Replacing side chains in a minibinder for a helix-turn-helix protein

The target is a Cro/C1-type helix-turn-helix domain protein.

Target sequence: MHNRLAEFRHISGLSQEDLAKVTGVSVAYIRKIESTKAKTNVTINIAYKLAKYFNTDIETLFELDLDNYR

Starting binder sequence: MSLLEYLIRFLERMEKRVRDPARRRLIEMMEEILRALRNRRSKKELRRLKREFEREWRRSGRFSKSFFEFLDDFADFIRERIKKRKD

Every structure here is computed, and every effect on binding is a prediction drawn from those structures, not a measurement.

Trial 1. Can Y6H with F10L be regarded as beneficial for engaging the target? Prediction: No, the pair is detrimental. In the binder's first helix, Y6 rests against target Y48 and I58 and hydrogen-bonds to the backbone of T56 and I58, while binder F10 lies against target I58, E59 and L64. The variant cannot be placed reliably, perhaps because smaller side chains leave this surface underfilled. The starting design remains the parent, the best so far and the basis for the next trial.

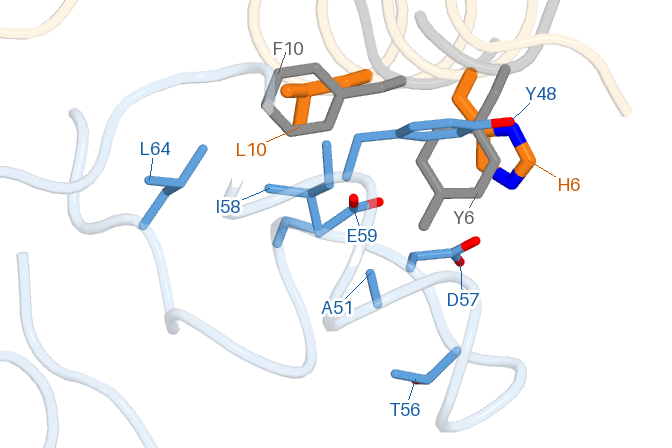
Y6H and F10L near target Y48, I58, E59 and L64, with old side chains gray, new ones orange and target residues blue. The close-ups each come from a single predicted structure, whose polar contacts are dashed; the description keeps to bonds found in a majority of the models.

Trial 2. How would Y6V with R13Y change the interaction with the target? Prediction: They would weaken it. Valine lacks the reach and hydroxyl of binder Y6, and tyrosine cannot reproduce the salt bridges from binder R13 to target D57 and E59. Either loss could explain why no clear binding mode emerges.

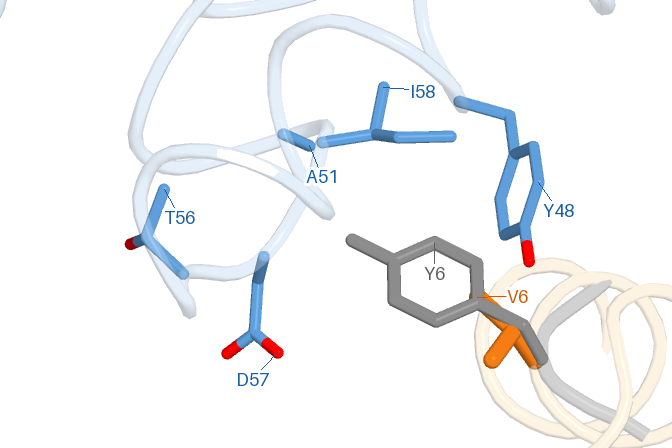
Y6V overlaid on the parent's pose, near target Y48, T56 and I58.

Trial 3. Does L7P make this a better binder? Prediction: No, a worse one. Binder L7 sits against target I44, and with proline there the modelled complex becomes uncertain. Proline lacks the backbone NH that a helix relies on, so it probably disturbs the first helix as well as removing a hydrophobic contact.

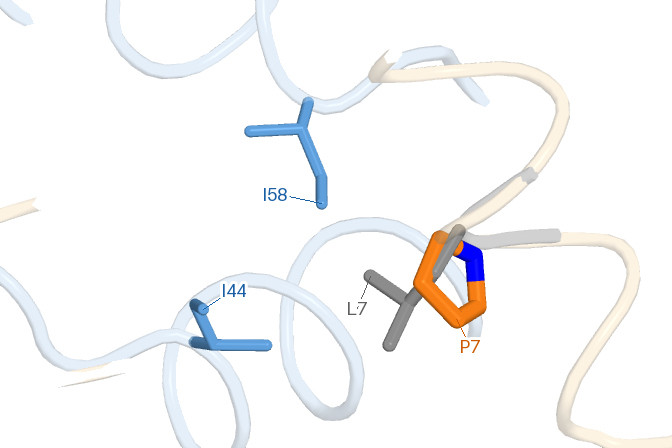
L7P overlaid on the parent's pose, near target I44 and I58.

Trial 4. Do Y6Q, R13Y and F70Y reduce the binder's affinity? Prediction: Yes, affinity seems to decrease. The binder gives up its Y6 ring and R13 charge, while its F70, which only grazes target I44 and L66 from the fourth helix, gains a hydroxyl. No dependable complex results, and the effects cannot be separated.

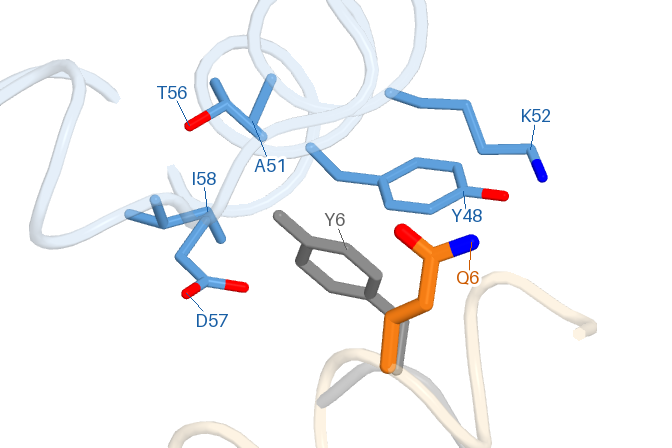
Y6Q overlaid on the parent's pose, near target Y48, K52 and I58.

Trial 5. Can M1Y with R81S be considered helpful for binding? Prediction: No, the combination is harmful. Binder M1 only brushes target Y48 and K52, and R81, in the binder's fourth helix, has no consistent partner. These sparse contacts do not explain why the variant's placement becomes doubtful.

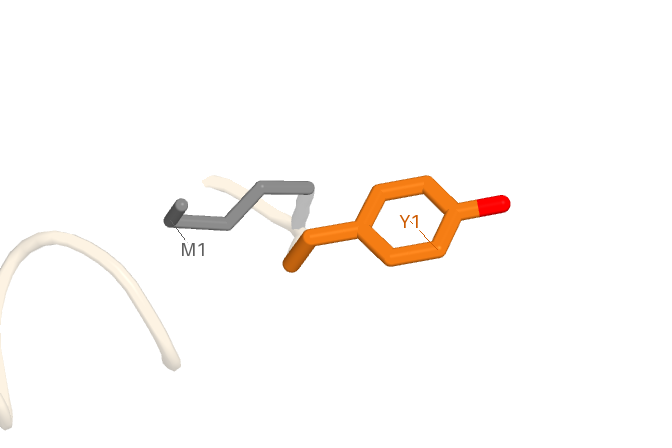
M1Y, with no target residue close enough to be drawn.

Trial 6. How would R23E with F77I change the interaction? Prediction: They likely wouldn't change it. In the second helix, binder R23 loses its backbone hydrogen bond at target D67 and its contact with N68. Binder I77 meets target I44, where F77 met N45. Elsewhere, the backbone of binder M1 bonds to target Y48, binder F70 reaches target A47, and binder E69 shifts its packing from target N41 to target M1. Gains and losses may cancel, and the parent stays.

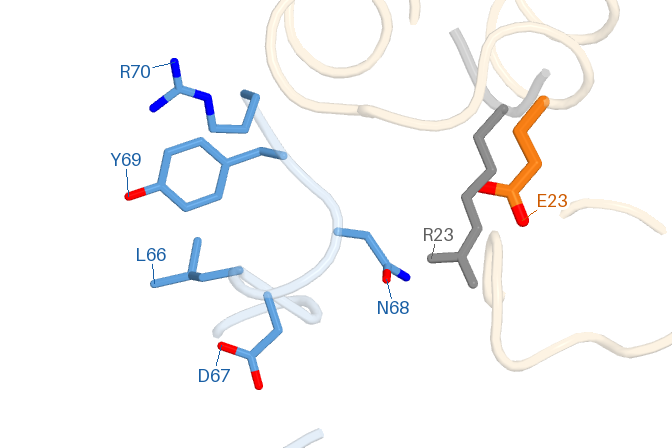
R23E beside target residues L66 through R70.

Trial 7. Do L3Y, R13T and R23E make a better binder? Prediction: No, a worse one. The parent uses L3 against target Y48, R13 against D57 and E59, and R23 against D67 and N68. The variant has no convincing fit. Since R23E is tolerated in trial 6, the lost salt bridges or the bulkier Y3 are likelier causes, though neither is isolated.

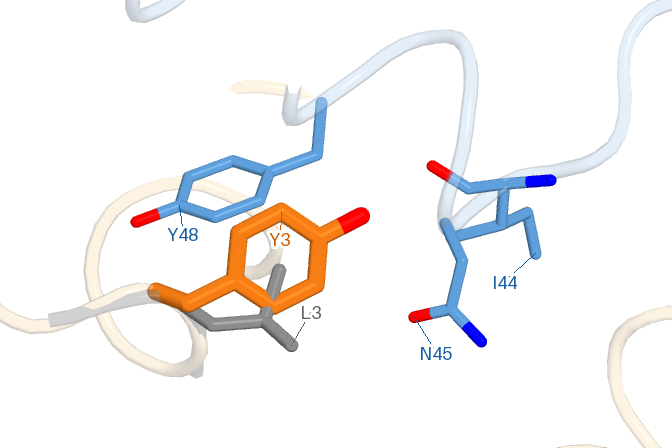
L3Y overlaid on the parent's pose, near target I44, N45 and Y48.

Trial 8. Does Y6N with D73F lower affinity for the target? Prediction: Yes, affinity seems to fall. Binder D73, in the fourth helix, touches target T43 and I44 and hydrogen-bonds to the I44 backbone, which a phenylalanine side chain cannot do. The Y6 ring is also gone, so either replacement could account for the poorly defined complex.

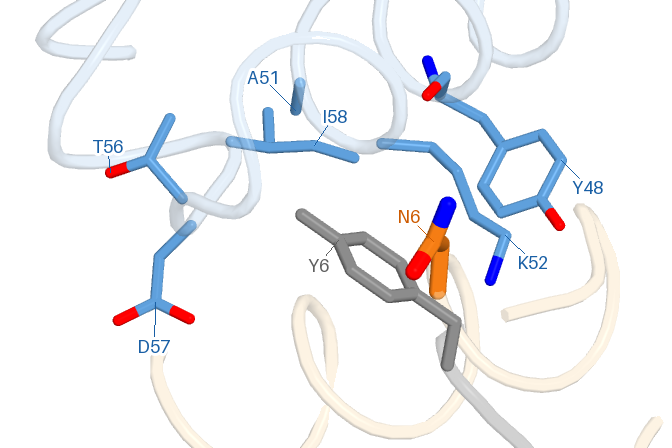
Y6N overlaid on the parent's pose, near target Y48, T56 and I58.

Trial 9. Can D20K be regarded as beneficial for engaging the target? Prediction: No, it is inconsequential. This binder loop position goes from skimming target N68 to resting against R70, but binder R23 and E69 stop packing against target N68 and N41, respectively. It looks like an even trade, and the replacement is not kept.

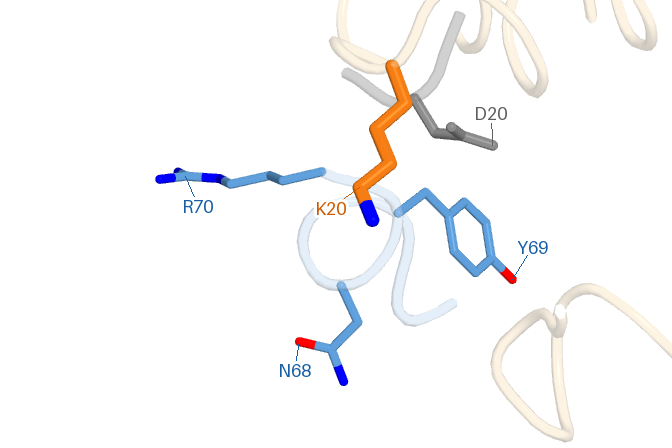
D20K near target N68, Y69 and R70.

Trial 10. How would F10H alter the interaction? Prediction: It would weaken it. With this replacement alone, the binder has no well-defined position on the target. Histidine is smaller and more polar than phenylalanine, and probably suits the hydrophobic surface of target I58 and L64 poorly.

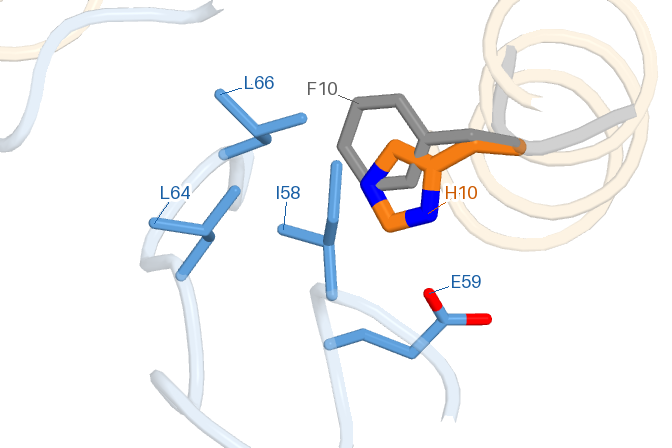
F10H overlaid on the parent's pose, near target I58, E59, L64 and L66.

Trial 11. Does L3F make this a better binder? Prediction: No, it's no different. Leucine and phenylalanine both lean on target Y48, so extra hydrophobic bulk appears to add little here. The parent keeps L3.

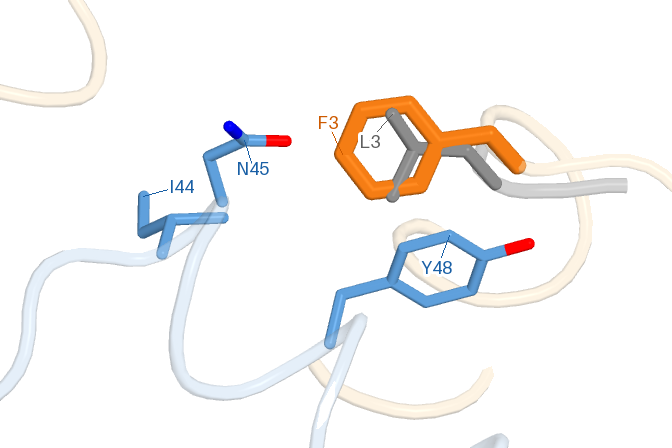
L3F near target I44, N45 and Y48.

Trial 12. Do Y6V, L7R and D73A reduce affinity? Prediction: Yes, affinity seems to drop. The binder loses its Y6 ring and D73 carboxylate, and L7R puts a charge where leucine met hydrophobic target I44. The resulting arrangement is unreliable, and no single replacement can be blamed.

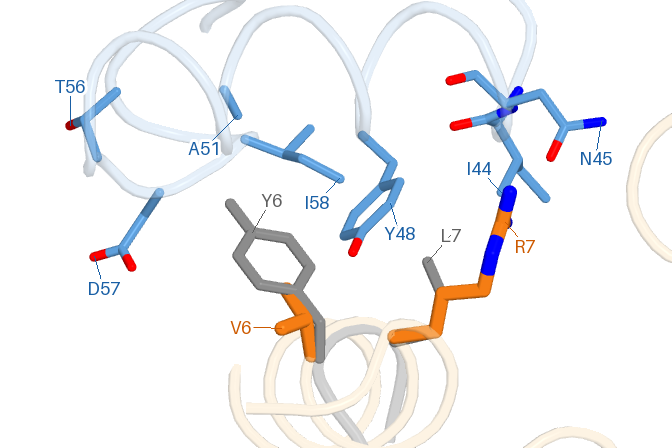
Y6V and L7R overlaid on the parent's pose, near target I44, Y48 and I58.

Trial 13. Can R81T be counted as a benefit to binding? Prediction: No, it is detrimental. Binder R81 has no lasting contact with the target, yet replacing it leaves the complex uncertain, as in trial 5. The contacts offer no explanation, although threonine and serine both favor helices less than arginine does.

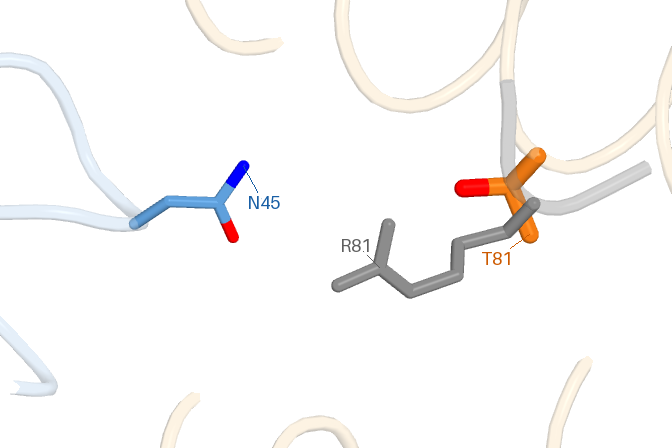
R81T with target N45.

Trial 14. How would L3K change the interaction with the target? Prediction: It would strengthen it greatly. Binder K3 still lies against target Y48 and adds a hydrogen bond to N45. Lysine's carbon chain can stand in for leucine while its amino group reaches a polar partner, which may be why it helps where phenylalanine does not. Binder R23 also shifts its packing from target N68 to R70, and binder E69 no longer packs against target N41. This variant becomes the parent.

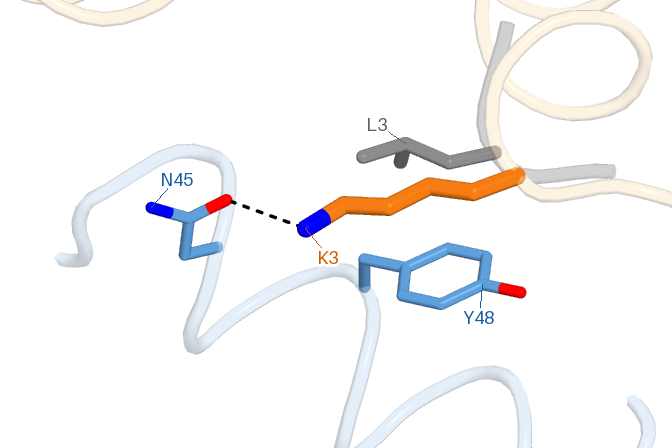
L3K near target N45 and Y48.

Trial 15. Does F10S make the new parent a better binder? Prediction: No, a far worse one. Small, polar serine presumably cannot cover target I58, E59 and L64 as binder F10 does, and no credible bound arrangement remains. This agrees with the result for histidine.

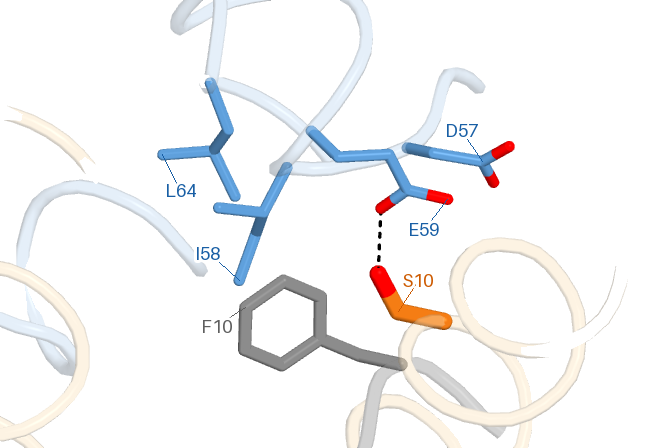
F10S overlaid on the parent's pose, near target I58, E59 and L64.

Trial 16. Does R23K with S66V reduce the binder's affinity? Prediction: No, affinity seems to increase. In the current parent, R23 contacts target Y69 and R70 and bonds to their backbone, whereas K23 bonds to the backbone of target L66 and N68. Binder S66 grazes target N68, while V66 lightly touches target N41, L64, D65 and L66. Binder V18, R19 and F63 also gain contacts with target L66, D67 and R70, respectively. The pair may seat the target's C-terminal loop better, and both replacements are carried forward.

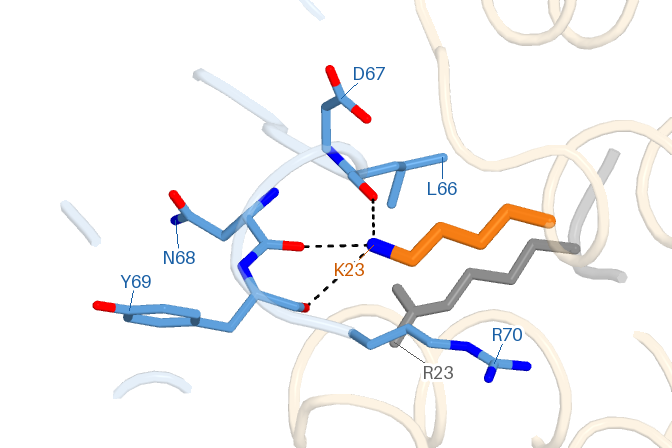
R23K beside target residues L66 through R70.

Trial 17. Can R19K, E28A and D73A be regarded as beneficial for engaging the target? Prediction: Yes, together they are beneficial. Binder K19 keeps the hydrogen bond to target D67, which comes from the binder's backbone, and binder position 28 has no steady partner before or after. Binder A73 stays against target I44 but gives up the hydrogen bond and the T43 contact. These contacts do not explain the gain, though alanine's preference for helices or the removal of negative charge might contribute. All three are kept.

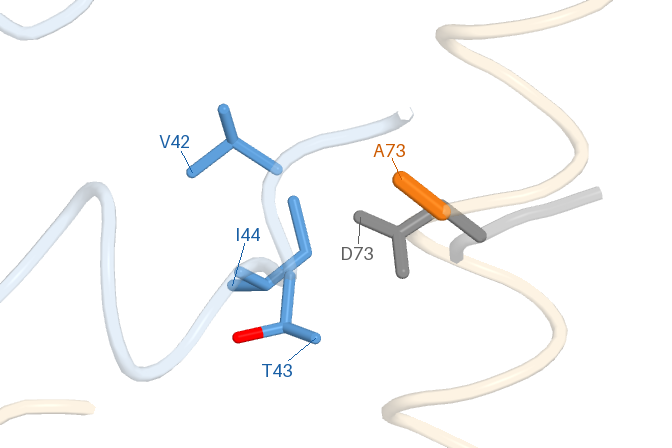
D73A near target V42, T43 and I44.

The best design overall comes from trial 17. It carries L3K, R19K, R23K, E28A, S66V and D73A, and is predicted to bind far better than the start, with a confidently modelled interface.

Final binder sequence: MSKLEYLIRFLERMEKRVKDPAKRRLIAMMEEILRALRNRRSKKELRRLKREFEREWRRSGRFSKVFFEFLDAFADFIRERIKKRKD

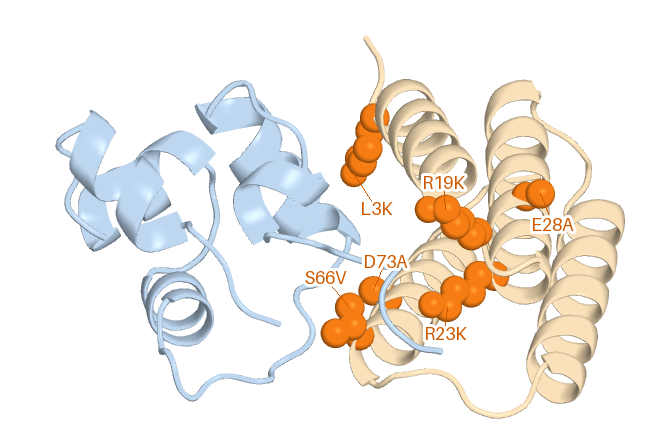
The final complex, with the target pale blue, the binder pale orange and side chains that differ from the start as orange spheres.

Against this target, the predictions favor a first helix with tyrosine at binder position 6, meeting target Y48, I58 and the nearby backbone, and phenylalanine at 10, covering target I58, E59 and L64. Binder R13 supplies a positive charge opposite target D57 and E59. The evidence for F10 includes single replacements, whereas Y6 and R13 are only changed alongside other positions. The clearest predicted gain is lysine at binder position 3, which combines packing against target Y48 with a hydrogen bond to N45.

Around these, the favored design meets target I44 with nonpolar L7, A73, F74 and F77, and target L66 with M14, V18, F67 and F70. Binder K19 and K23 hydrogen-bond to the target's C-terminal loop, while binder D20, S60, F63 and S64 gather around target R70, with D20 forming a salt bridge. The predictions argue against smaller or more polar side chains at binder positions 6 and 10, proline at 7, losing the charge at 13, and short polar replacements for R81, even though it has no steady contact with the target.